Engineer: The target is the bacterial transcriptional regulator MntR: MEEKLSKSLEDYLEAILIIKKQKGEVRVKDLMSFFNYKVSSVNQAIKQLKAKELVEHESYGNIKLTEKGKNLAKQVYKKHTLLVEFLSSILQIEQNIAERDACSFEHFIHEETYRKFKKMVKFFNKNTECLKLLQKIIGEEK

The starting nanobody, numbered sequentially along its chain, is: EVQLVESGGGVVQPGGSLRLSCVASRIAYILYDVAWYRQTPGNQRDWLATIVGSDNLQYADSVKGRFTVSRDNAKNTVYLQMNSLRPEDTALYYCRDLARDYWGQGTLVTVSS

Here is the predicted structure of the unmutated complex.
Amino acid sequence: MEEKLSKSLEDYLEAILIIKKQKGEVRVKDLMSFFNYKVSSVNQAIKQLKAKELVEHESYGNIKLTEKGKNLAKQVYKKHTLLVEFLSSILQIEQNIAERDACSFEHFIHEETYRKFKKMVKFFNKNTECLKLLQKIIGEEK
Amino acid sequence: EVQLVESGGGVVQPGGSLRLSCVASRIAYILYDVAWYRQTPGNQRDWLATIVGSDNLQYADSVKGRFTVSRDNAKNTVYLQMNSLRPEDTALYYCRDLARDYWGQGTLVTVSS
């Protein structure tokens, strides 16, 4: 099996994808602002991602995802957004908590688990009365 | 498919304020990572501001200090508060879901005396 990418490096890939979408280019400074990290930490992460062939970075140039890096970043981002949607919109967990919980385990769930969450979100989107019933039960306190 | 809908555009005098709203059409869809853009005729869409999650805010230099992005989770709505508006802010304003690359159809802002 190939070595699994660390949570920290996956967070960097996701951030690179987000920044590329929003402004069309990604520089070290953008990642420093995104994470509120020092340049040395960001440079070290980029060096590791380059060594894994997930990004390309020229001196003074943009940071670019390779095709391999882009595919992995998209997978991470999809899992993140689905988990936040399930926890907040369906389970009605307060969004700040839902965000922290999603971040805590999104990098560790297997593809089968992700697919089941996706099916549950789809089911409740189509079956609003079932969703209302679930949310009534979850919202009751004893 | 999800549709994004912008609202709150209109005509305002220079120095005025407007608040734009971005909502999604689907009940269980959360607007999470949302970016605002604007476009004038014949030009590319310019990025203005992004909210990632609940509190990671990024702004273009051209609007820092005048524009603020925020969200109301109870209403599943993302806002762009625009203050100290100038004639050059006249444009069609769009929100974009960064996760799924959905765009709204735009809301027009006109700043004129």

Analyst: All structures and binding outcomes here are computed, and none has been measured.

Engineer: Binder D33 in CDR1 hydrogen-bonds to and rests against target Y77. Does D33A favour or disfavour binding?

Analyst: It strongly disfavours predicted binding. Alanine still touches Y77 but cannot make the hydrogen bond, and binder Y32 loses its bond to target E99. Aspartate probably helps position the loop.

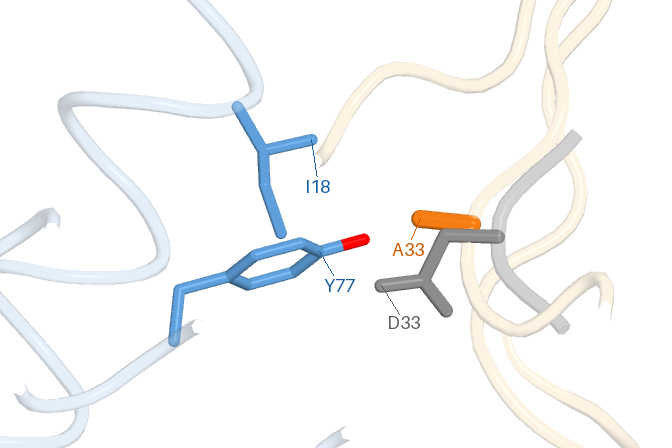
D33A beside target I18 and Y77, with the old side chain gray, the new one orange and target residues blue. Dashes in these pictures mark polar contacts in a single prediction; the description keeps to bonds found in a majority of the models.

Engineer: In CDR2, S54 hydrogen-bonds to target N96 and E99, and N56 to the backbone of target F34. Would S54K+N56Y be a gain or a loss?

Analyst: A predicted loss. Lysine only leans on N96, while tyrosine bonds to target Q22 and touches S33 and F34. These contacts apparently don't replace the original bonds.

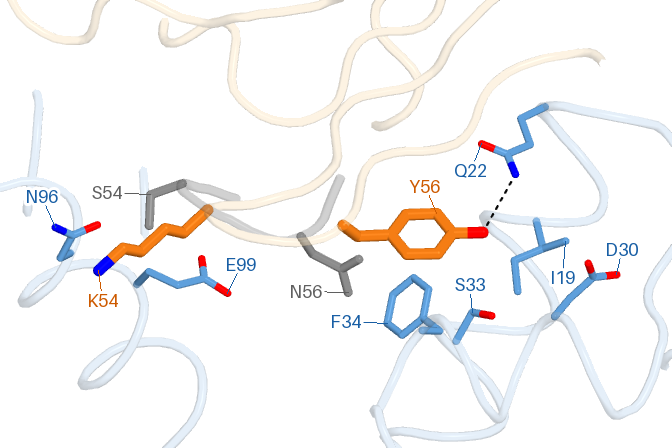
S54K+N56Y with target Q22, S33, F34, N96 and E99.

Engineer: Y32 hydrogen-bonds to target H80 and E99 and lies against V84. What happens with Y32R?

Analyst: Predicted binding is roughly unchanged, so tyrosine stays. Arginine keeps the H80 bond and the packing and forms a salt bridge with E99, but binder S54 loses its E99 bonds, perhaps cancelling the benefit.

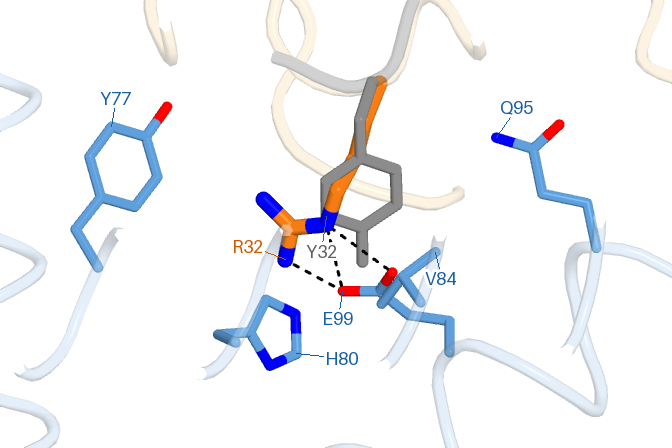
Y32R with target H80, V84 and E99.

Engineer: Does S54N+R100A favour binding? S54 bonds to target N96 and E99, and R100 in CDR3 pairs with target E85.

Analyst: It heavily disfavours binding in the prediction. No reliable bound arrangement emerges, so contacts cannot tell us which substitution is responsible.

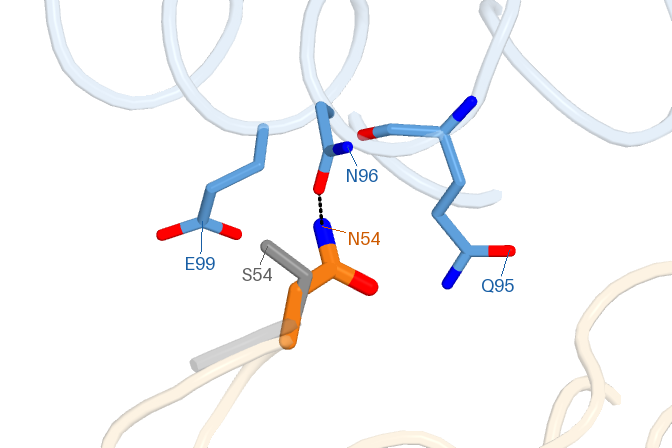
S54N with target Q95, N96 and E99.

Engineer: I30 only grazes target S88, S89 and Q95, and D55 has no consistent partner. Is I30M+D55F a gain or a loss?

Analyst: A predicted gain, and it becomes the running best. Methionine settles against target V84 and E85, and phenylalanine against N96, although binder A28 loses its backbone bond to S89. Larger nonpolar side chains probably bury more surface at these underused positions, but their contributions can't be separated.

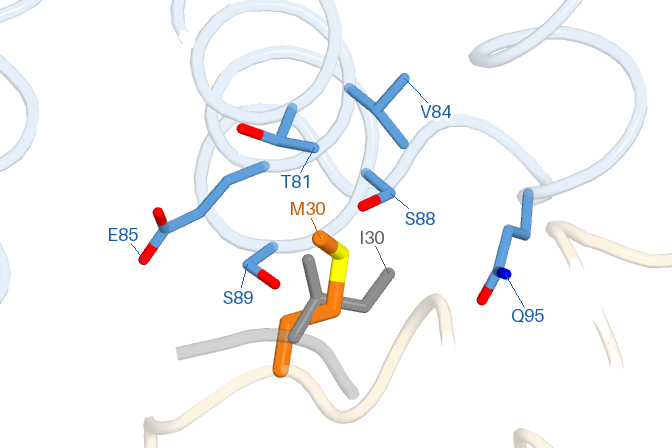
I30M with target V84, E85, S88 and S89.

Engineer: In this running best, A28 brushes target N125, and S54 bonds to target E99 through side chain and backbone. What does A28L+S54P do?

Analyst: Modelled binding gets much weaker. L28 regains the backbone bond to target S89, but proline, lacking both a hydroxyl and a backbone NH, merely touches N96 and E99. Binder M30 also loses its packing, and Y32 its bond to target H80, suggesting a disturbance across both loops.

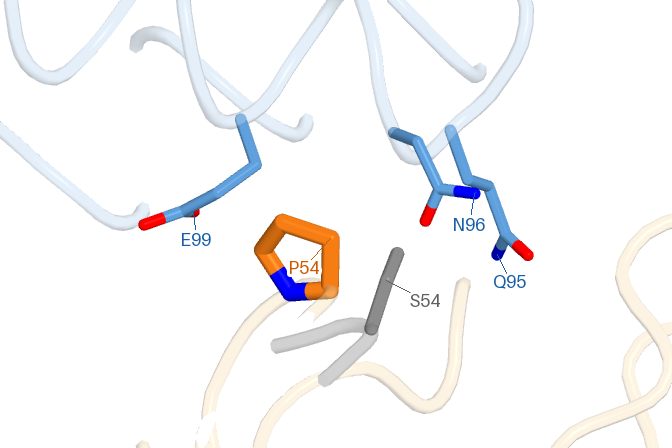
S54P with target Q95, N96 and E99.

Engineer: Does A28G+S54Y+R100K favour or disfavour binding? Those residues currently brush target N125, bond to E99 and pair with E85, respectively.

Analyst: It favours predicted binding, and all three carry into the running best. Y54 keeps the backbone bond to target E99, adds a hydrogen bond to S88 and lies across V84, Q95 and E99. G28 and K100 have no lasting contacts, so the E85 salt bridge is dispensable here. Tyrosine's reach is a plausible explanation, though this round doesn't isolate it.

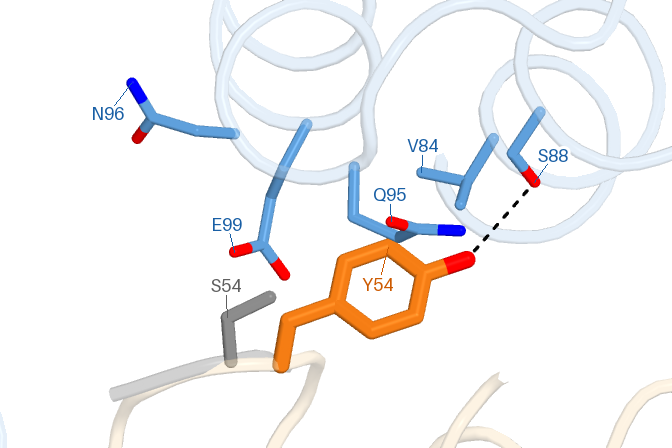
S54Y with target V84, S88, Q95 and E99.

Engineer: V52 sits against target I18 and F34, Q58 bonds to target S33, and R96 to the backbone of target K21. Gain or loss for V52I+Q58R+R96W?

Analyst: A large predicted loss, with no trustworthy placement of the binder. All three side chains grow, so crowding is possible, but that is a guess.

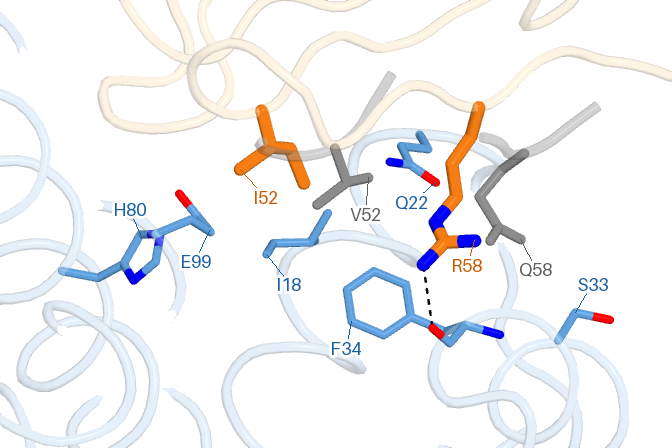
V52I+Q58R with target I18, Q22, S33 and F34.

Engineer: What happens with N56F alone, at the residue that bonds to target F34's backbone?

Analyst: Predicted binding falls sharply, and the complex has no dependable arrangement. Phenylalanine cannot donate that hydrogen bond. Tyrosine here also accompanied a loss, so a small polar side chain probably fits better.

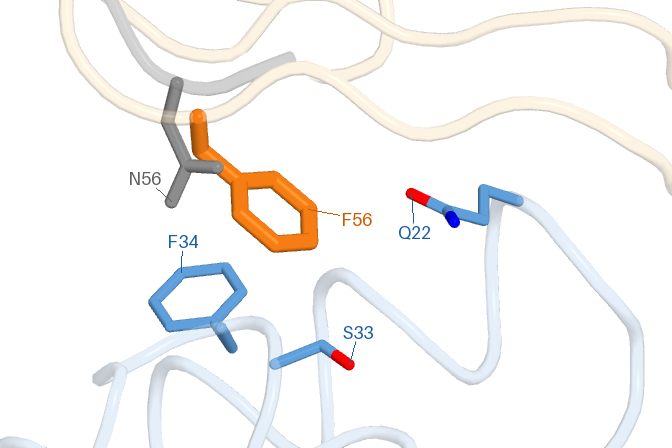
N56F with target Q22, S33 and F34.

Engineer: G53 lightly contacts target E99, and F55 covers target Q95 and N96. Does G53R+F55W favour binding?

Analyst: It strongly disfavours modelled binding. Arginine forms salt bridges with target E14 and E99 and bonds to H80, but tryptophan leaves Q95 and N96 and just skims F34. The lost packing or glycine's lost flexibility may outweigh the new charge pairs.

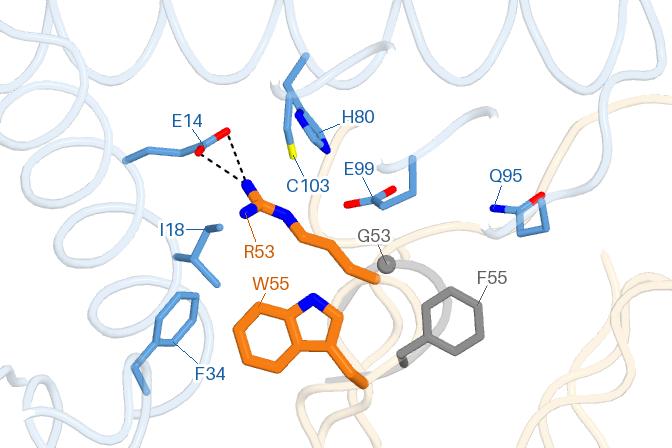
G53R+F55W with target E14, F34, H80, Q95 and E99.

Engineer: A99 in CDR3 rests on target Y77. Would A99V be a gain or a loss?

Analyst: A predicted gain, so valine joins the running best. It sits against target T81 instead, where its two extra methyl groups likely make a snugger fit.

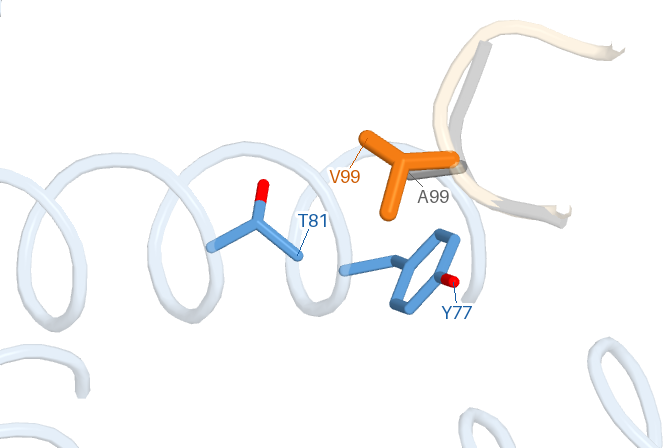
A99V with target Y77 and T81.

Engineer: Y32 bonds to target H80 and E99, T50 to target Q22, and Q58 to target S33. What happens with Y32L+T50F+Q58M?

Analyst: Binding is predicted to get much weaker. Leucine touches target T81, V84 and E99, phenylalanine I19, Q22 and F34, and methionine I19 and D30. None keeps its hydrogen bonds, and binder Y54 loses its bond to S88. Nonpolar packing seems a poor exchange for those polar partnerships.

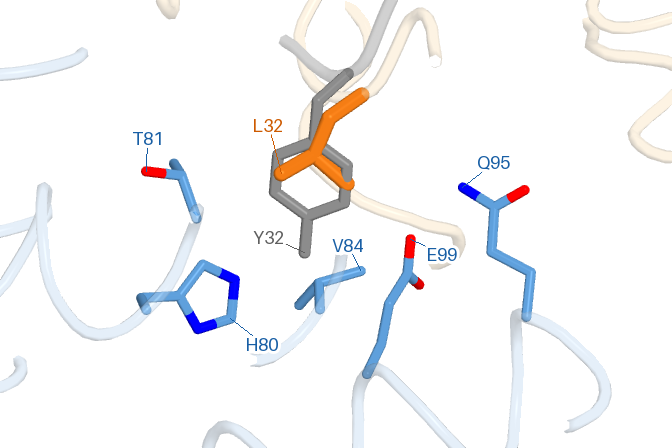
Y32L with target H80, T81, V84 and E99.

Engineer: Y54 spans target V84, S88, Q95 and E99, F55 covers Q95 and N96, and Q58 bonds to S33. Does Y54G+F55L+Q58Y favour or disfavour binding?

Analyst: It greatly disfavours predicted binding, leaving no credible bound structure. Removing two neighbouring rings could strip away packing, but Q58Y may matter too.

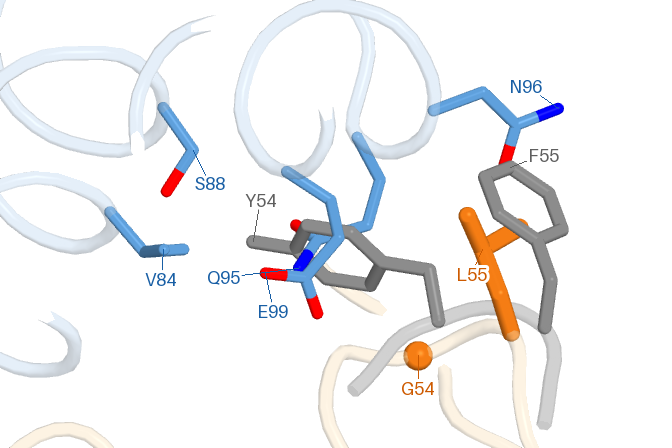
Y54G+F55L with target V84, S88, Q95, N96 and E99.

Engineer: And Y54R alone, replacing the ring that bonds to target S88 and lies on V84, Q95 and E99: gain or loss?

Analyst: A predicted loss. Arginine keeps the E99 backbone bond but points toward target D11, E14 and E106, forming salt bridges close to the like-charged K7. Binder F55 leaves target N96, and binder N56 loses its bond to F34. Repulsion and the rearranged loop probably cost more than the bridges provide.

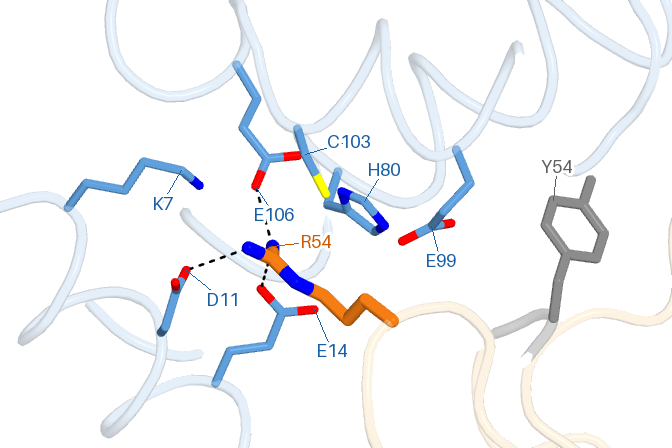
Y54R with target K7, D11, E14 and E106, the old binder laid onto the new pose.

Engineer: G53 grazes target E99, Y54 bonds to S88 and E99, and F55 covers Q95 and N96. What does G53L+Y54F+F55Y do?

Analyst: Predicted binding weakens greatly, and the binder shifts. Leucine touches target E99, phenylalanine moves to C103, and tyrosine to F34 and F35. Binder Y32 also loses its E99 bond. Added bulk at 53 or the missing hydroxyl at 54 could be unseating the loop.

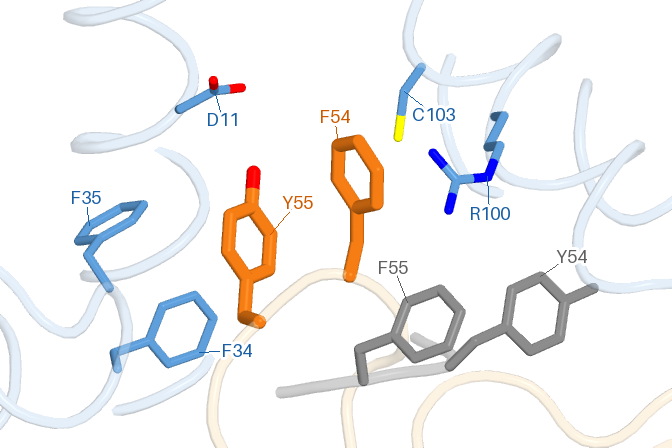
Y54F+F55Y with target F34, F35 and C103, the old binder laid onto the new pose.

Engineer: Does Y32K+G53D favour binding? Y32 bonds to target H80 and E99, and G53 sits beside E99.

Analyst: It strongly disfavours computed binding, and the binder's position is uncertain. Aspartate might repel E99, but lysine's effect can't be separated out.

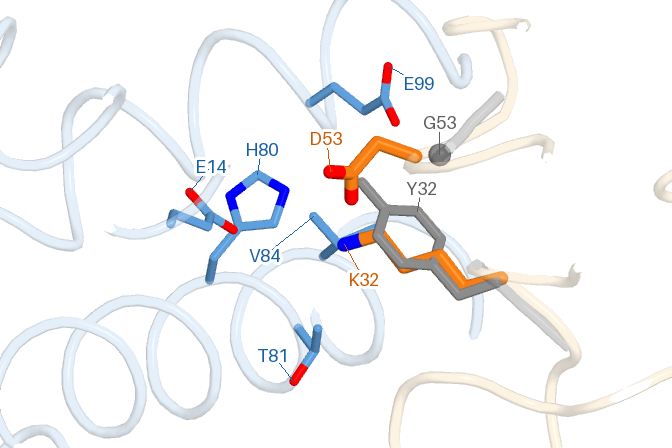
Y32K+G53D with target E14, H80 and E99, the variant laid onto the earlier design's pose.

Engineer: Which design is best overall?

Analyst: The one carrying A28G+I30M+S54Y+D55F+A99V+R100K. It has a confidently modelled interface and is predicted to bind far better than the start: EVQLVESGGGVVQPGGSLRLSCVASRIGYMLYDVAWYRQTPGNQRDWLATIVGYFNLQYADSVKGRFTVSRDNAKNTVYLQMNSLRPEDTALYYCRDLVKDYWGQGTLVTVSS

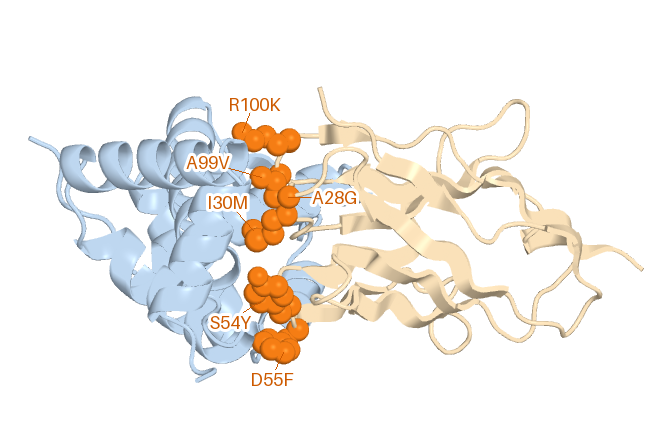
The final complex, with the target pale blue, the binder pale orange and changed side chains as orange spheres.

Engineer: What does this target want from a binder?

Analyst: The predictions favour packing along its helices with the polar anchors preserved. Those anchors are binder D33 on target Y77, N56 on the backbone of F34, and tyrosine, or possibly arginine, at 32 on H80 and E99. The best design also keeps bonds from binder T50, Q58 and R96 to target Q22, S33 and K21, though none of those positions changes alone.

For packing, they favour valine at binder 99 against target T81, and tyrosine at 54, whose hydroxyl reaches S88. Methionine at 30 and phenylalanine at 55 help as a pair, covering target E85, Q95 and N96.

They argue against aromatic rings at 56, against replacing G53 (though it only changes alongside other substitutions), and against chasing salt bridges at the expense of existing packing and hydrogen bonds.